# A nanobody against a DUF596 domain-containing protein

A phenylalanine in a surface loop was the landmark of this site on a DUF596 domain-containing protein from Enterobacterales. Leucine, proline and glycine followed it, with charged residues nearby. The structures here were computed, and every outcome reflects a prediction rather than a measured affinity.

Target: MLTNEEYKEITGAAELQALDSLWAYSIPDNRSPENFSFSERKEVFFYLLEKLLQEGRIRLAKNGVFLEGKLKEQVEMLRSRFPKNEIEMNDGAWFFYDRCPGGAVWFLPGRPPEWT

Starting nanobody: QVQLVESGGGLVQAGGSLRLSCAASGFTFGIVFMAWYRQAPGKEREWVAAIYVATGDTRYADSVKGRFTISRDNAKNTVYLQMNSLKPEDTAVYYCNVYRIDEDNRVYQYWGQGTQVTVSA

This is the structural model for those sequences.
Amino acid sequence: MLTNEEYKEITGAAELQALDSLWAYSIPDNRSPENFSFSERKEVFFYLLEKLLQEGRIRLAKNGVFLEGKLKEQVEMLRSRFPKNEIEMNDGAWFFYDRCPGGAVWFLPGRPPEWT
Amino acid sequence: QVQLVESGGGLVQAGGSLRLSCAASGFTFGIVFMAWYRQAPGKEREWVAAIYVATGDTRYADSVKGRFTISRDNAKNTVYLQMNSLKPEDTAVYYCNVYRIDEDNRVYQYWGQGTQVTVSA
């Protein structure tokens, strides 16, 4: 999916940002936009999200409350509600809608958790 | 019962080196990172370095980049801080920190008792 270096660059750029930024960076090679579908970008986004959750760098929360349940169930809820195309994604604005089940909370050393 | 015990502090001349150790016990799961902080007299405690447990990824405060190296021995559940090219402004009590999040998303921070590092001119 991604090289280790691509993963580190993308997640480093997205650190402390809301999930719309992670979505924006979910195009790791800028070769040809016509060869990178919404569906392929969605799979990159979920790859990044799942690894960040697994590593403990983020948790998902909504309205100041962490999502409950196992992390894999939270990811599946997000997948099931995810926009079907770029129009519904609305340039990433979807991540701030009520339909989005959760946004990122970042856990970094030397500072309190960052709620986005 | 969680316990963190620091060691390796002492007095050293500027330009010298020290290696701090932190032995961690009583942890079951959910550790996100282990870190070192320091506090000089009259100043607020500041973060120095951290290591993410899952990936081994390391992070450093700008003031110590290139001089300090954090590492971890999984077999002994011990984290180390190698401090090279020490400066008088590195003088502080150094604290080990474990940052843990449980299955209910509760954040826990655990602290050692601290070890004194004094760097003379």
């Amino acid at each position: 999916m991604l090289t280790n270096e691509e993963y580190k660059e993308i997640t480093g750029a997205a650190e402390l940002q809301a999930l719309d930024s992670l979505w924006a960076y979910s195009i790791p090679d800028n070769r040809s936009p016509e060869n990178f579908s919404f569906s392929e970008r969605k799979e990159v986004f979920f790859y990044l999200l799942e690894k960040l959750l697994q590593e403990g760098r983020i948790r998902l929360a909504k309205n100041g409350v962490f999502l409950e349940g196992k992390l894999k169930e939270q990811v599946e809820m997000l997948r099931s509600r995810f926009p079907k195309n770029e129009i519904e994604m609305n340039d990433g604005a979807w991540f701030f809608y009520d339909r989005c089940p959760g946004g990122a909370v970042w856990f970094l050393p030397g500072r309190p958790p960052e709620w986005t | 019962q969680v316990q963190l015990v620091e060691s390796g502090g002492g007095l050293v001349q500027a330009g010298g080196s020290l290696r701090l150790s932190c032995a961690a016990s009583g942890f079951t799961f959910g550790i996100v990172f282990m870190a070192w902080y320091r506090q000089a007299p009259g100043k607020e405690r500041e973060w120095v370095a951290a290591i993410y447990v899952a990936t081994g990824d390391t992070r450093y405060a700008d003031s110590v980049k290139g001089r300090f190296t954090i590492s971890r021995d999984n077999a002994k559940n011990t984290v180390y801080l190698q401090m090279n090219s020490l400066k008088p402004e590195d003088t502080a009590v150094y604290y080990c920190n474990v940052y843990r999040i449980d299955e209910d998303n509760r954040v826990y921070q655990y602290w050692g008792q601290g070890t004194q590092v004094t760097v003379s001119a």

Numbering runs sequentially along each chain, without an antibody scheme. All substitutions were in the binder, and each variant was compared with the parent sequence, the best design up to that point.

## CDR2 and CDR3 around target F107

Y52->N + I101->L + D102->T decreased predicted affinity. Binder Y52 had rested on target R57 and P109 and hydrogen-bonded to the F107 backbone, whereas asparagine bonded to the target E55 backbone instead. Binder L101 kept isoleucine's contacts with target R59 and F107, and T102 gained a backbone hydrogen bond to target R59. The new contacts may not have repaid the lost ring packing.

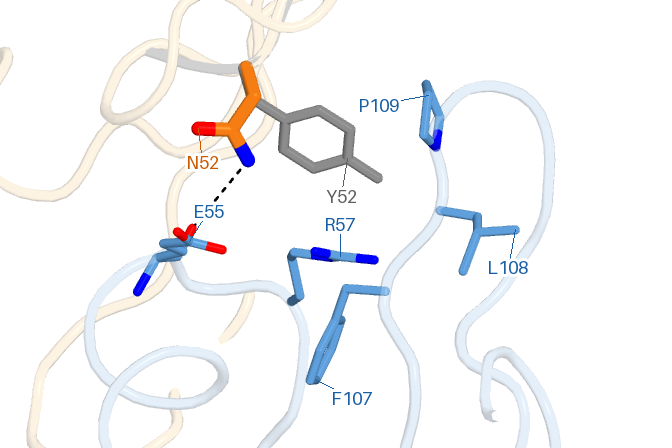
Y52->N near target E55, R57, F107 and P109, with the old side chain gray, the new one orange and target residues blue. Each close-up shows one of several predicted models, with close polar atoms joined by dashes; only those that persist from model to model count as bonds in the text.

For R59->F + Y99->V + I101->E, the predicted effect was strongly negative, and no reliable binding mode emerged. Binder R59 had formed a salt bridge with target E15, which phenylalanine cannot do. The other substitutions shrank one partner of target F107 and charged another, so any of the three could have been responsible.

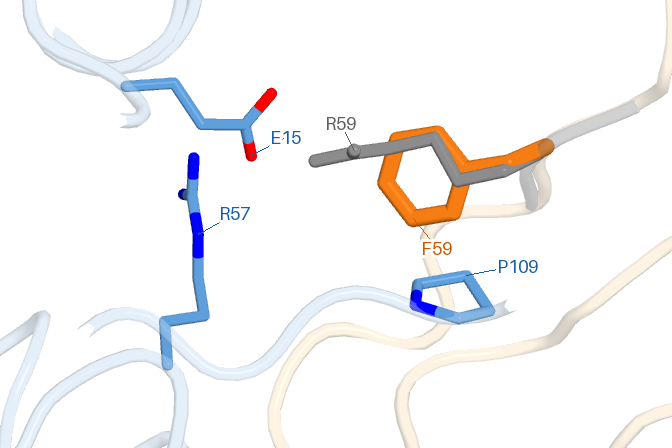
R59->F overlaid on the parent pose, near target E15, R57 and P109.

A54->P + Y99->L + V107->A was predicted to diminish binding sharply, leaving the pose uncertain. Binder Y99 and V107 had both leaned on target F107, and smaller side chains probably covered it less well. Proline may also have constrained CDR2, where alanine had only grazed target E55.

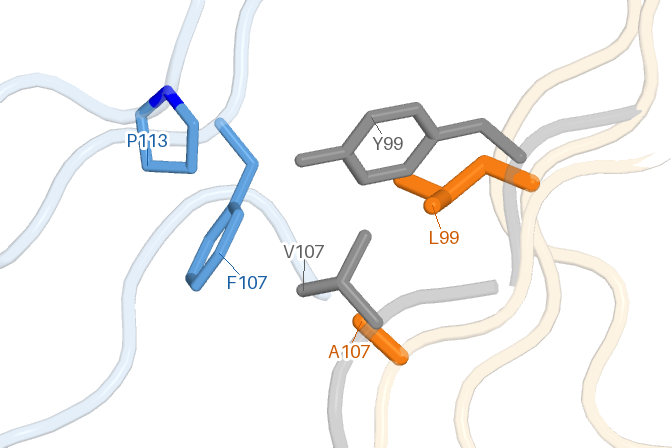
V107->A and Y99->L overlaid on the parent pose, near target F107 and P113.

Predicted affinity decreased with F33->M + A54->R + T55->N. In CDR1, methionine retained phenylalanine's contacts with target L108 and P109, while binder R54 and N55 added hydrogen bonds to the target Q54 backbone and E55, respectively. However, binder I101 came away from target F107 and N105 from target F66, perhaps outweighing those polar gains.

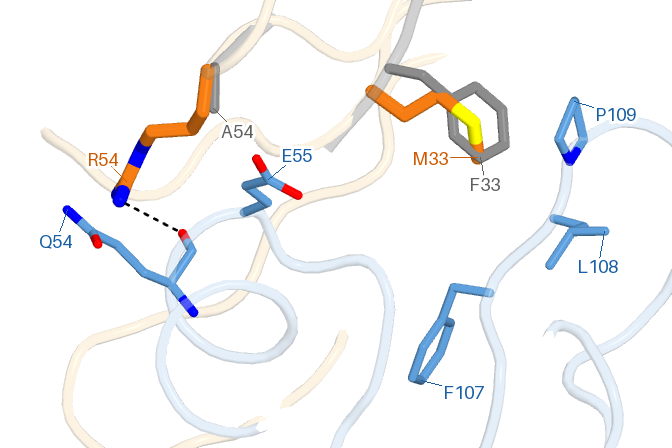
F33->M and A54->R near target Q54, E55, L108 and P109.

## The rings over target P109

F33->L + Y52->R + N105->T had a large negative predicted effect, with no dependable pose. Two rings that had covered target P109 were removed, and arginine risked repulsion from target R57. In CDR3, binder N105 had hydrogen-bonded to target R59 and the L67 backbone, which the shorter threonine might not reach.

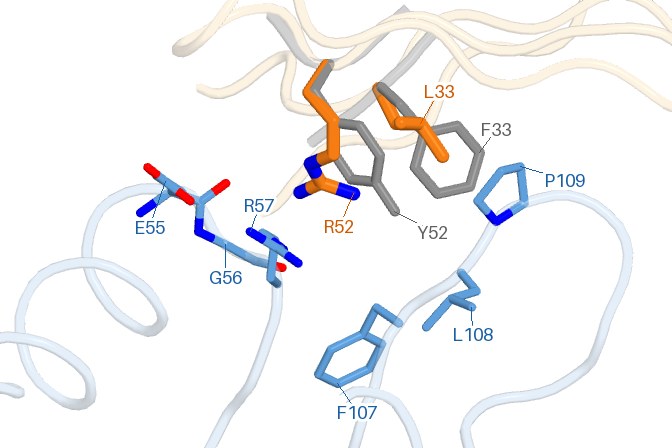
Y52->R and F33->L overlaid on the parent pose, near target R57, L108 and P109.

With V32->S + Y52->N + N105->V, predicted affinity decreased steeply and the binder could not be placed with confidence. Binder V32 had sat against target G56, and serine offered less nonpolar surface. The ring at 52 and the amide at 105 disappeared too, so the cause could not be isolated.

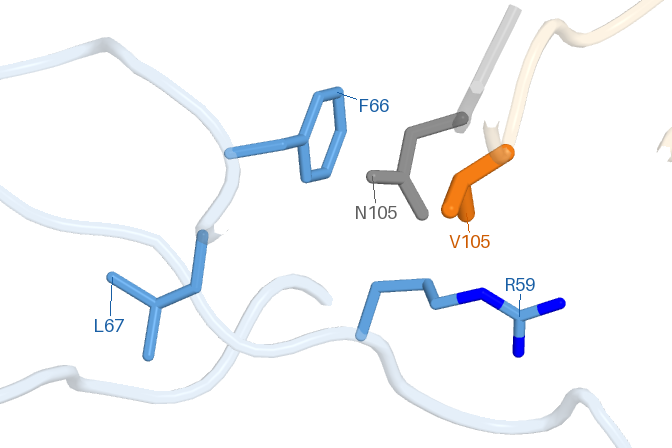
N105->V overlaid on the parent pose, near target R59, F66 and L67.

F33->E + Y52->F was predicted to diminish binding greatly and gave no trustworthy pose. Glutamate put a charge where a ring had met nonpolar target L108 and P109, a plausible penalty. Phenylalanine at 52 kept the ring but lacked tyrosine's hydrogen-bonding hydroxyl.

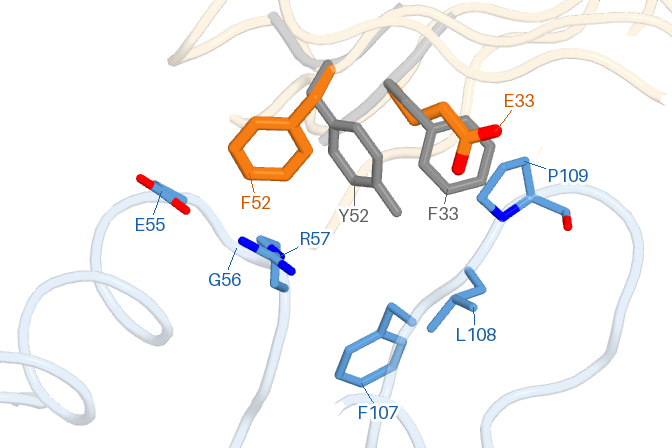
Y52->F and F33->E overlaid on the parent pose, near target R57, F107, L108 and P109.

The predicted effect of Y52->L + A54->R was heavily negative, with the docking unresolved. Leucine could replace neither tyrosine's flat face nor its hydrogen bond. Binder R54 had already appeared in a well-defined complex beside target E55, which cast more suspicion on leucine.

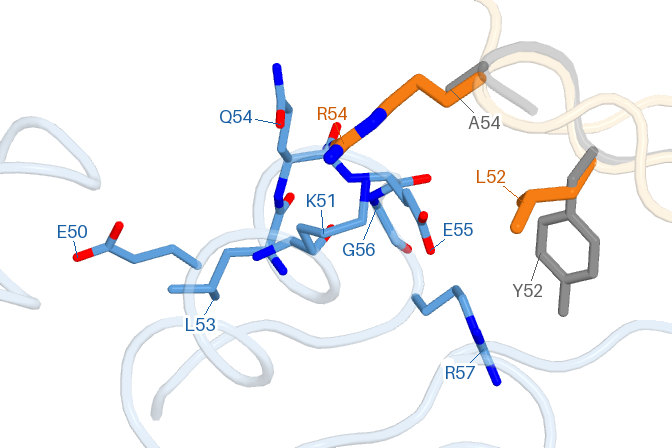
Y52->L and A54->R overlaid on the parent pose, near target Q54, E55 and R57.

Y52->Q + D102->N greatly decreased predicted affinity, and no convincing pose was found. Binder D102 had only brushed target R59, so losing the tyrosine packing against target R57 and P109 seemed the likelier cause in this parent sequence.

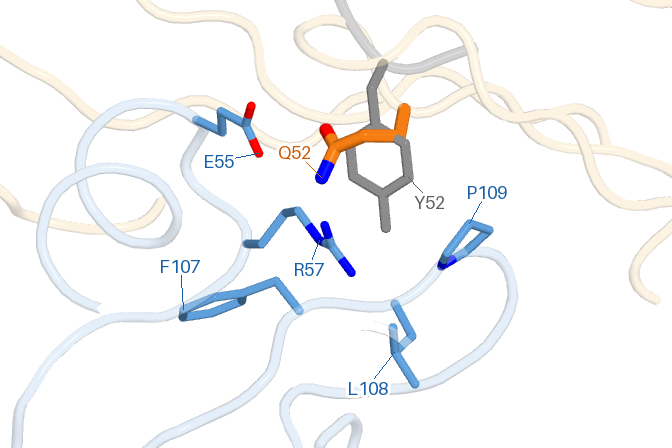
Y52->Q near target E55, R57, F107 and P109.

## CDR3 along the target R59 strand

I101->L + D104->Y increased predicted affinity and became the parent sequence. Leucine touched target R59 and F107 just as isoleucine had, and neither residue at binder position 104 made a consistent contact. The contacts did not explain the gain.

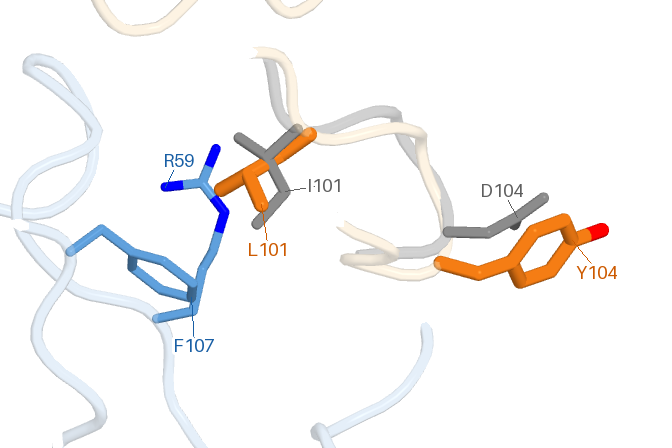
I101->L and D104->Y, with target R59 and F107.

F33->Q + Y99->L + N105->F was predicted to diminish binding substantially. The pose moved, and binder F105 lay against target L53, R59 and L71, without asparagine's hydrogen bond. Binder Q33 kept target P109 but lost L108, binder L99 let go of target F107, and framework Y37 lost its bond to the target G110 backbone. The new nonpolar patch apparently could not compensate for a looser hold on this loop.

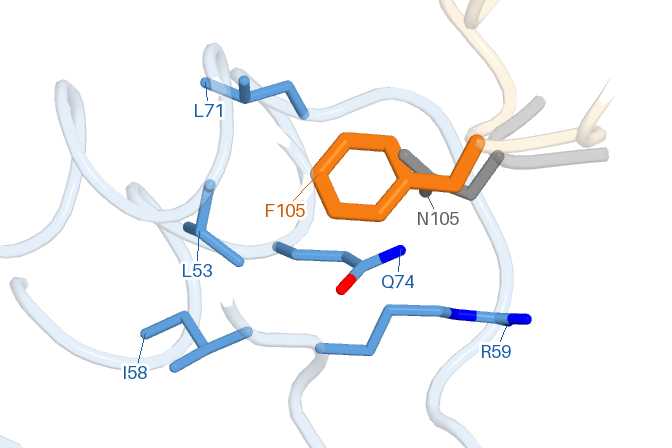
N105->F near target L53, R59 and L71, with the old binder overlaid on the new pose.

For V32->T + Y52->W + R59->G, the predicted effect was severely negative, with no credible pose. Glycine removed the salt bridge to target E15, tryptophan may have been too bulky beside target R57, and threonine added polarity at target G56.

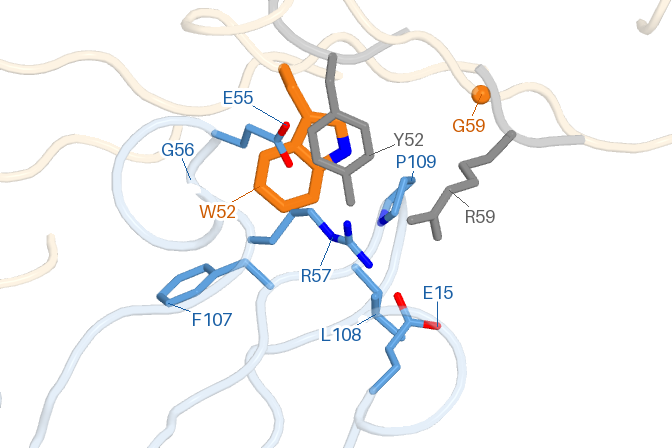
Y52->W and R59->G near target E15, R57, F107 and P109.

Predicted affinity decreased markedly with T55->N + L101->Y. Binder Y101 hydrogen-bonded to the target Q54 backbone but gave up leucine's packing on target R59 and F107. Binder N55 scarcely reached target E55, where threonine had rested. Again, a hydrogen bond seemed a poor exchange for packing.

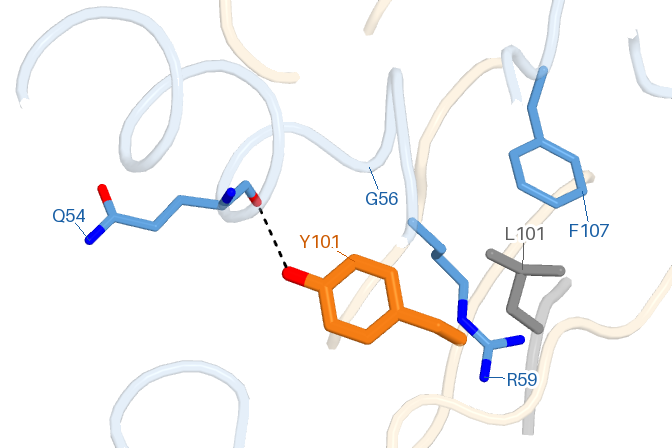
L101->Y near target Q54, R59 and F107.

T55->S + N105->V + V107->I was predicted to boost binding, and all three were carried forward. Binder V105 lost the hydrogen bond to target R59 but still lay against it and F66, and now touched target F107 as well. Binder I107 kept target F107 and added P113, while S55 stayed on target E55. Fuller nonpolar coverage plausibly helped, although V105 had earlier appeared in a losing combination.

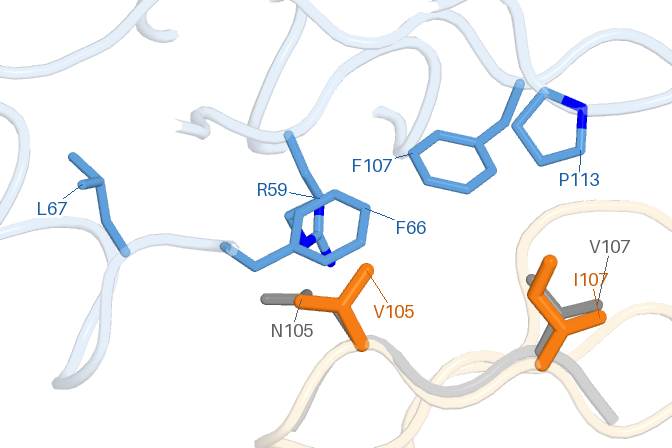
N105->V and V107->I near target R59, F66, F107 and P113.

S55->T + L101->R + I107->L had a strongly negative predicted effect and left no well-defined complex. Threonine merely restored the original residue. Arginine brought a like charge toward target R59, the likeliest problem, though leucine's different branching may also have fitted target F107 and P113 less well.

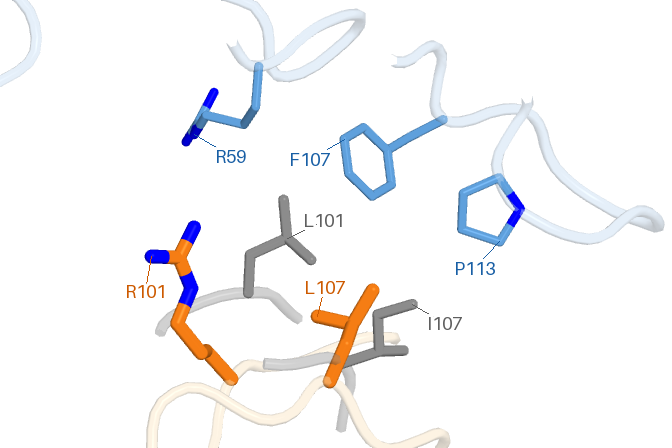
I107->L and L101->R overlaid on the parent pose, near target R59, F107 and P113.

## Aromatic contacts at the loop and rim

Predicted affinity increased with Y52->N + Y99->W, which became the parent sequence. Binder Y99 had touched only target F107, whereas tryptophan spanned F107, L108 and P109. The pose shifted: binder N52 hydrogen-bonded to target E55, F33 traded target L108 for R57, and D57 formed a salt bridge with target K8. Since N52 had featured in two losing variants, the larger ring may have made Y52 dispensable, though tryptophan was never tried alone.

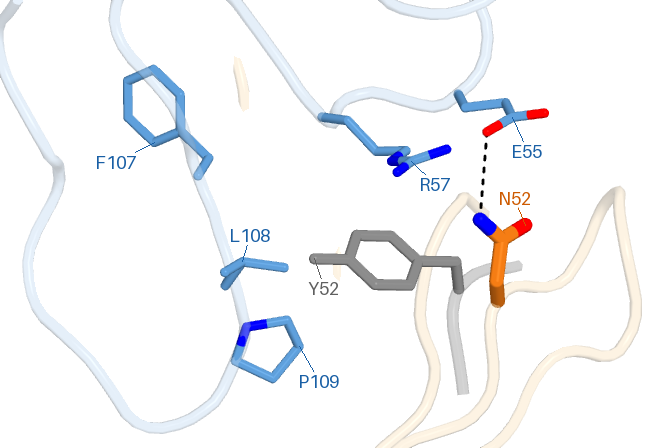
Y52->N near target E55, R57, F107 and P109.

F33->T + Y104->A was predicted to diminish binding drastically, and confidence in the pose vanished. In the shifted parent, binder F33 had covered target R57 and P109, while Y104 had come to rest on target G69 and K70. The small replacements probably left both patches exposed.

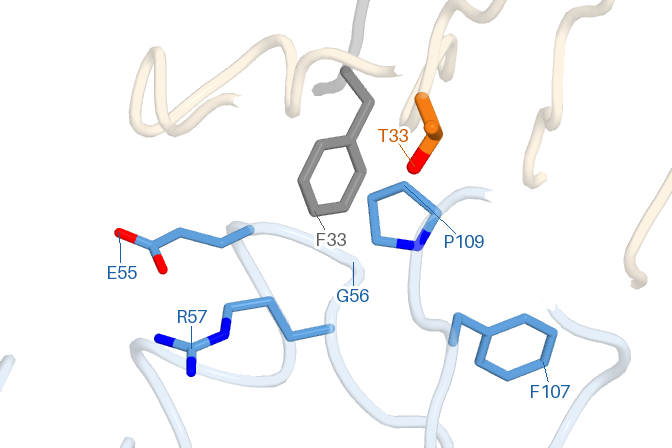
F33->T near target E55, R57 and P109.

## The whole interface

The best design carried Y52->N + T55->S + Y99->W + I101->L + D104->Y + N105->V + V107->I. Its interface was modelled with confidence, and its predicted affinity was far above the start.

Final nanobody: QVQLVESGGGLVQAGGSLRLSCAASGFTFGIVFMAWYRQAPGKEREWVAAINVASGDTRYADSVKGRFTISRDNAKNTVYLQMNSLKPEDTAVYYCNVWRLDEYVRIYQYWGQGTQVTVSA

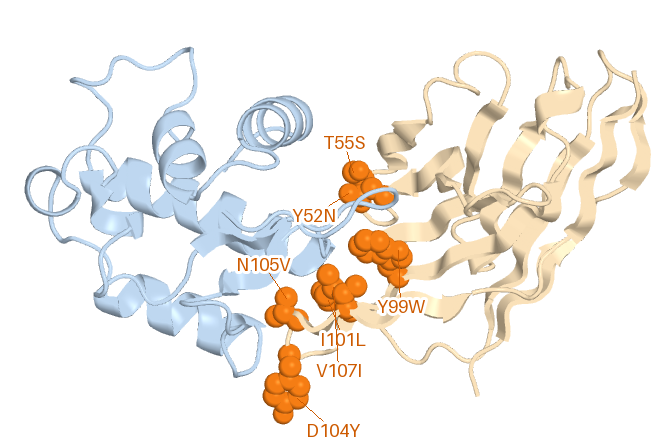
The final complex, with the target pale blue, the binder pale orange and side chains that differ from the start as orange spheres.

The predictions favored broad aromatic coverage of the target loop from F107 to G110, through binder W99, F33 and framework W47, with Y37 bonding to the G110 backbone. Every variant that replaced F33 or made position 99 smaller lost ground, though always alongside other substitutions.

In CDR3, they favored aliphatic side chains: binder L101 against target Q54 and G56, V105 against target L53 and L71, and I107 against target R59 and F107. Binder Y104 covered target G69 and K70. At the polar edge, binder R59 paired with target E15 and D57 with target K8, while N52 bonded to target E55.

The changes to avoid, by these predictions, were charge or a bulky ring at binder 101, loss of binder R59, and removal of Y52 without added aromatic coverage of the loop.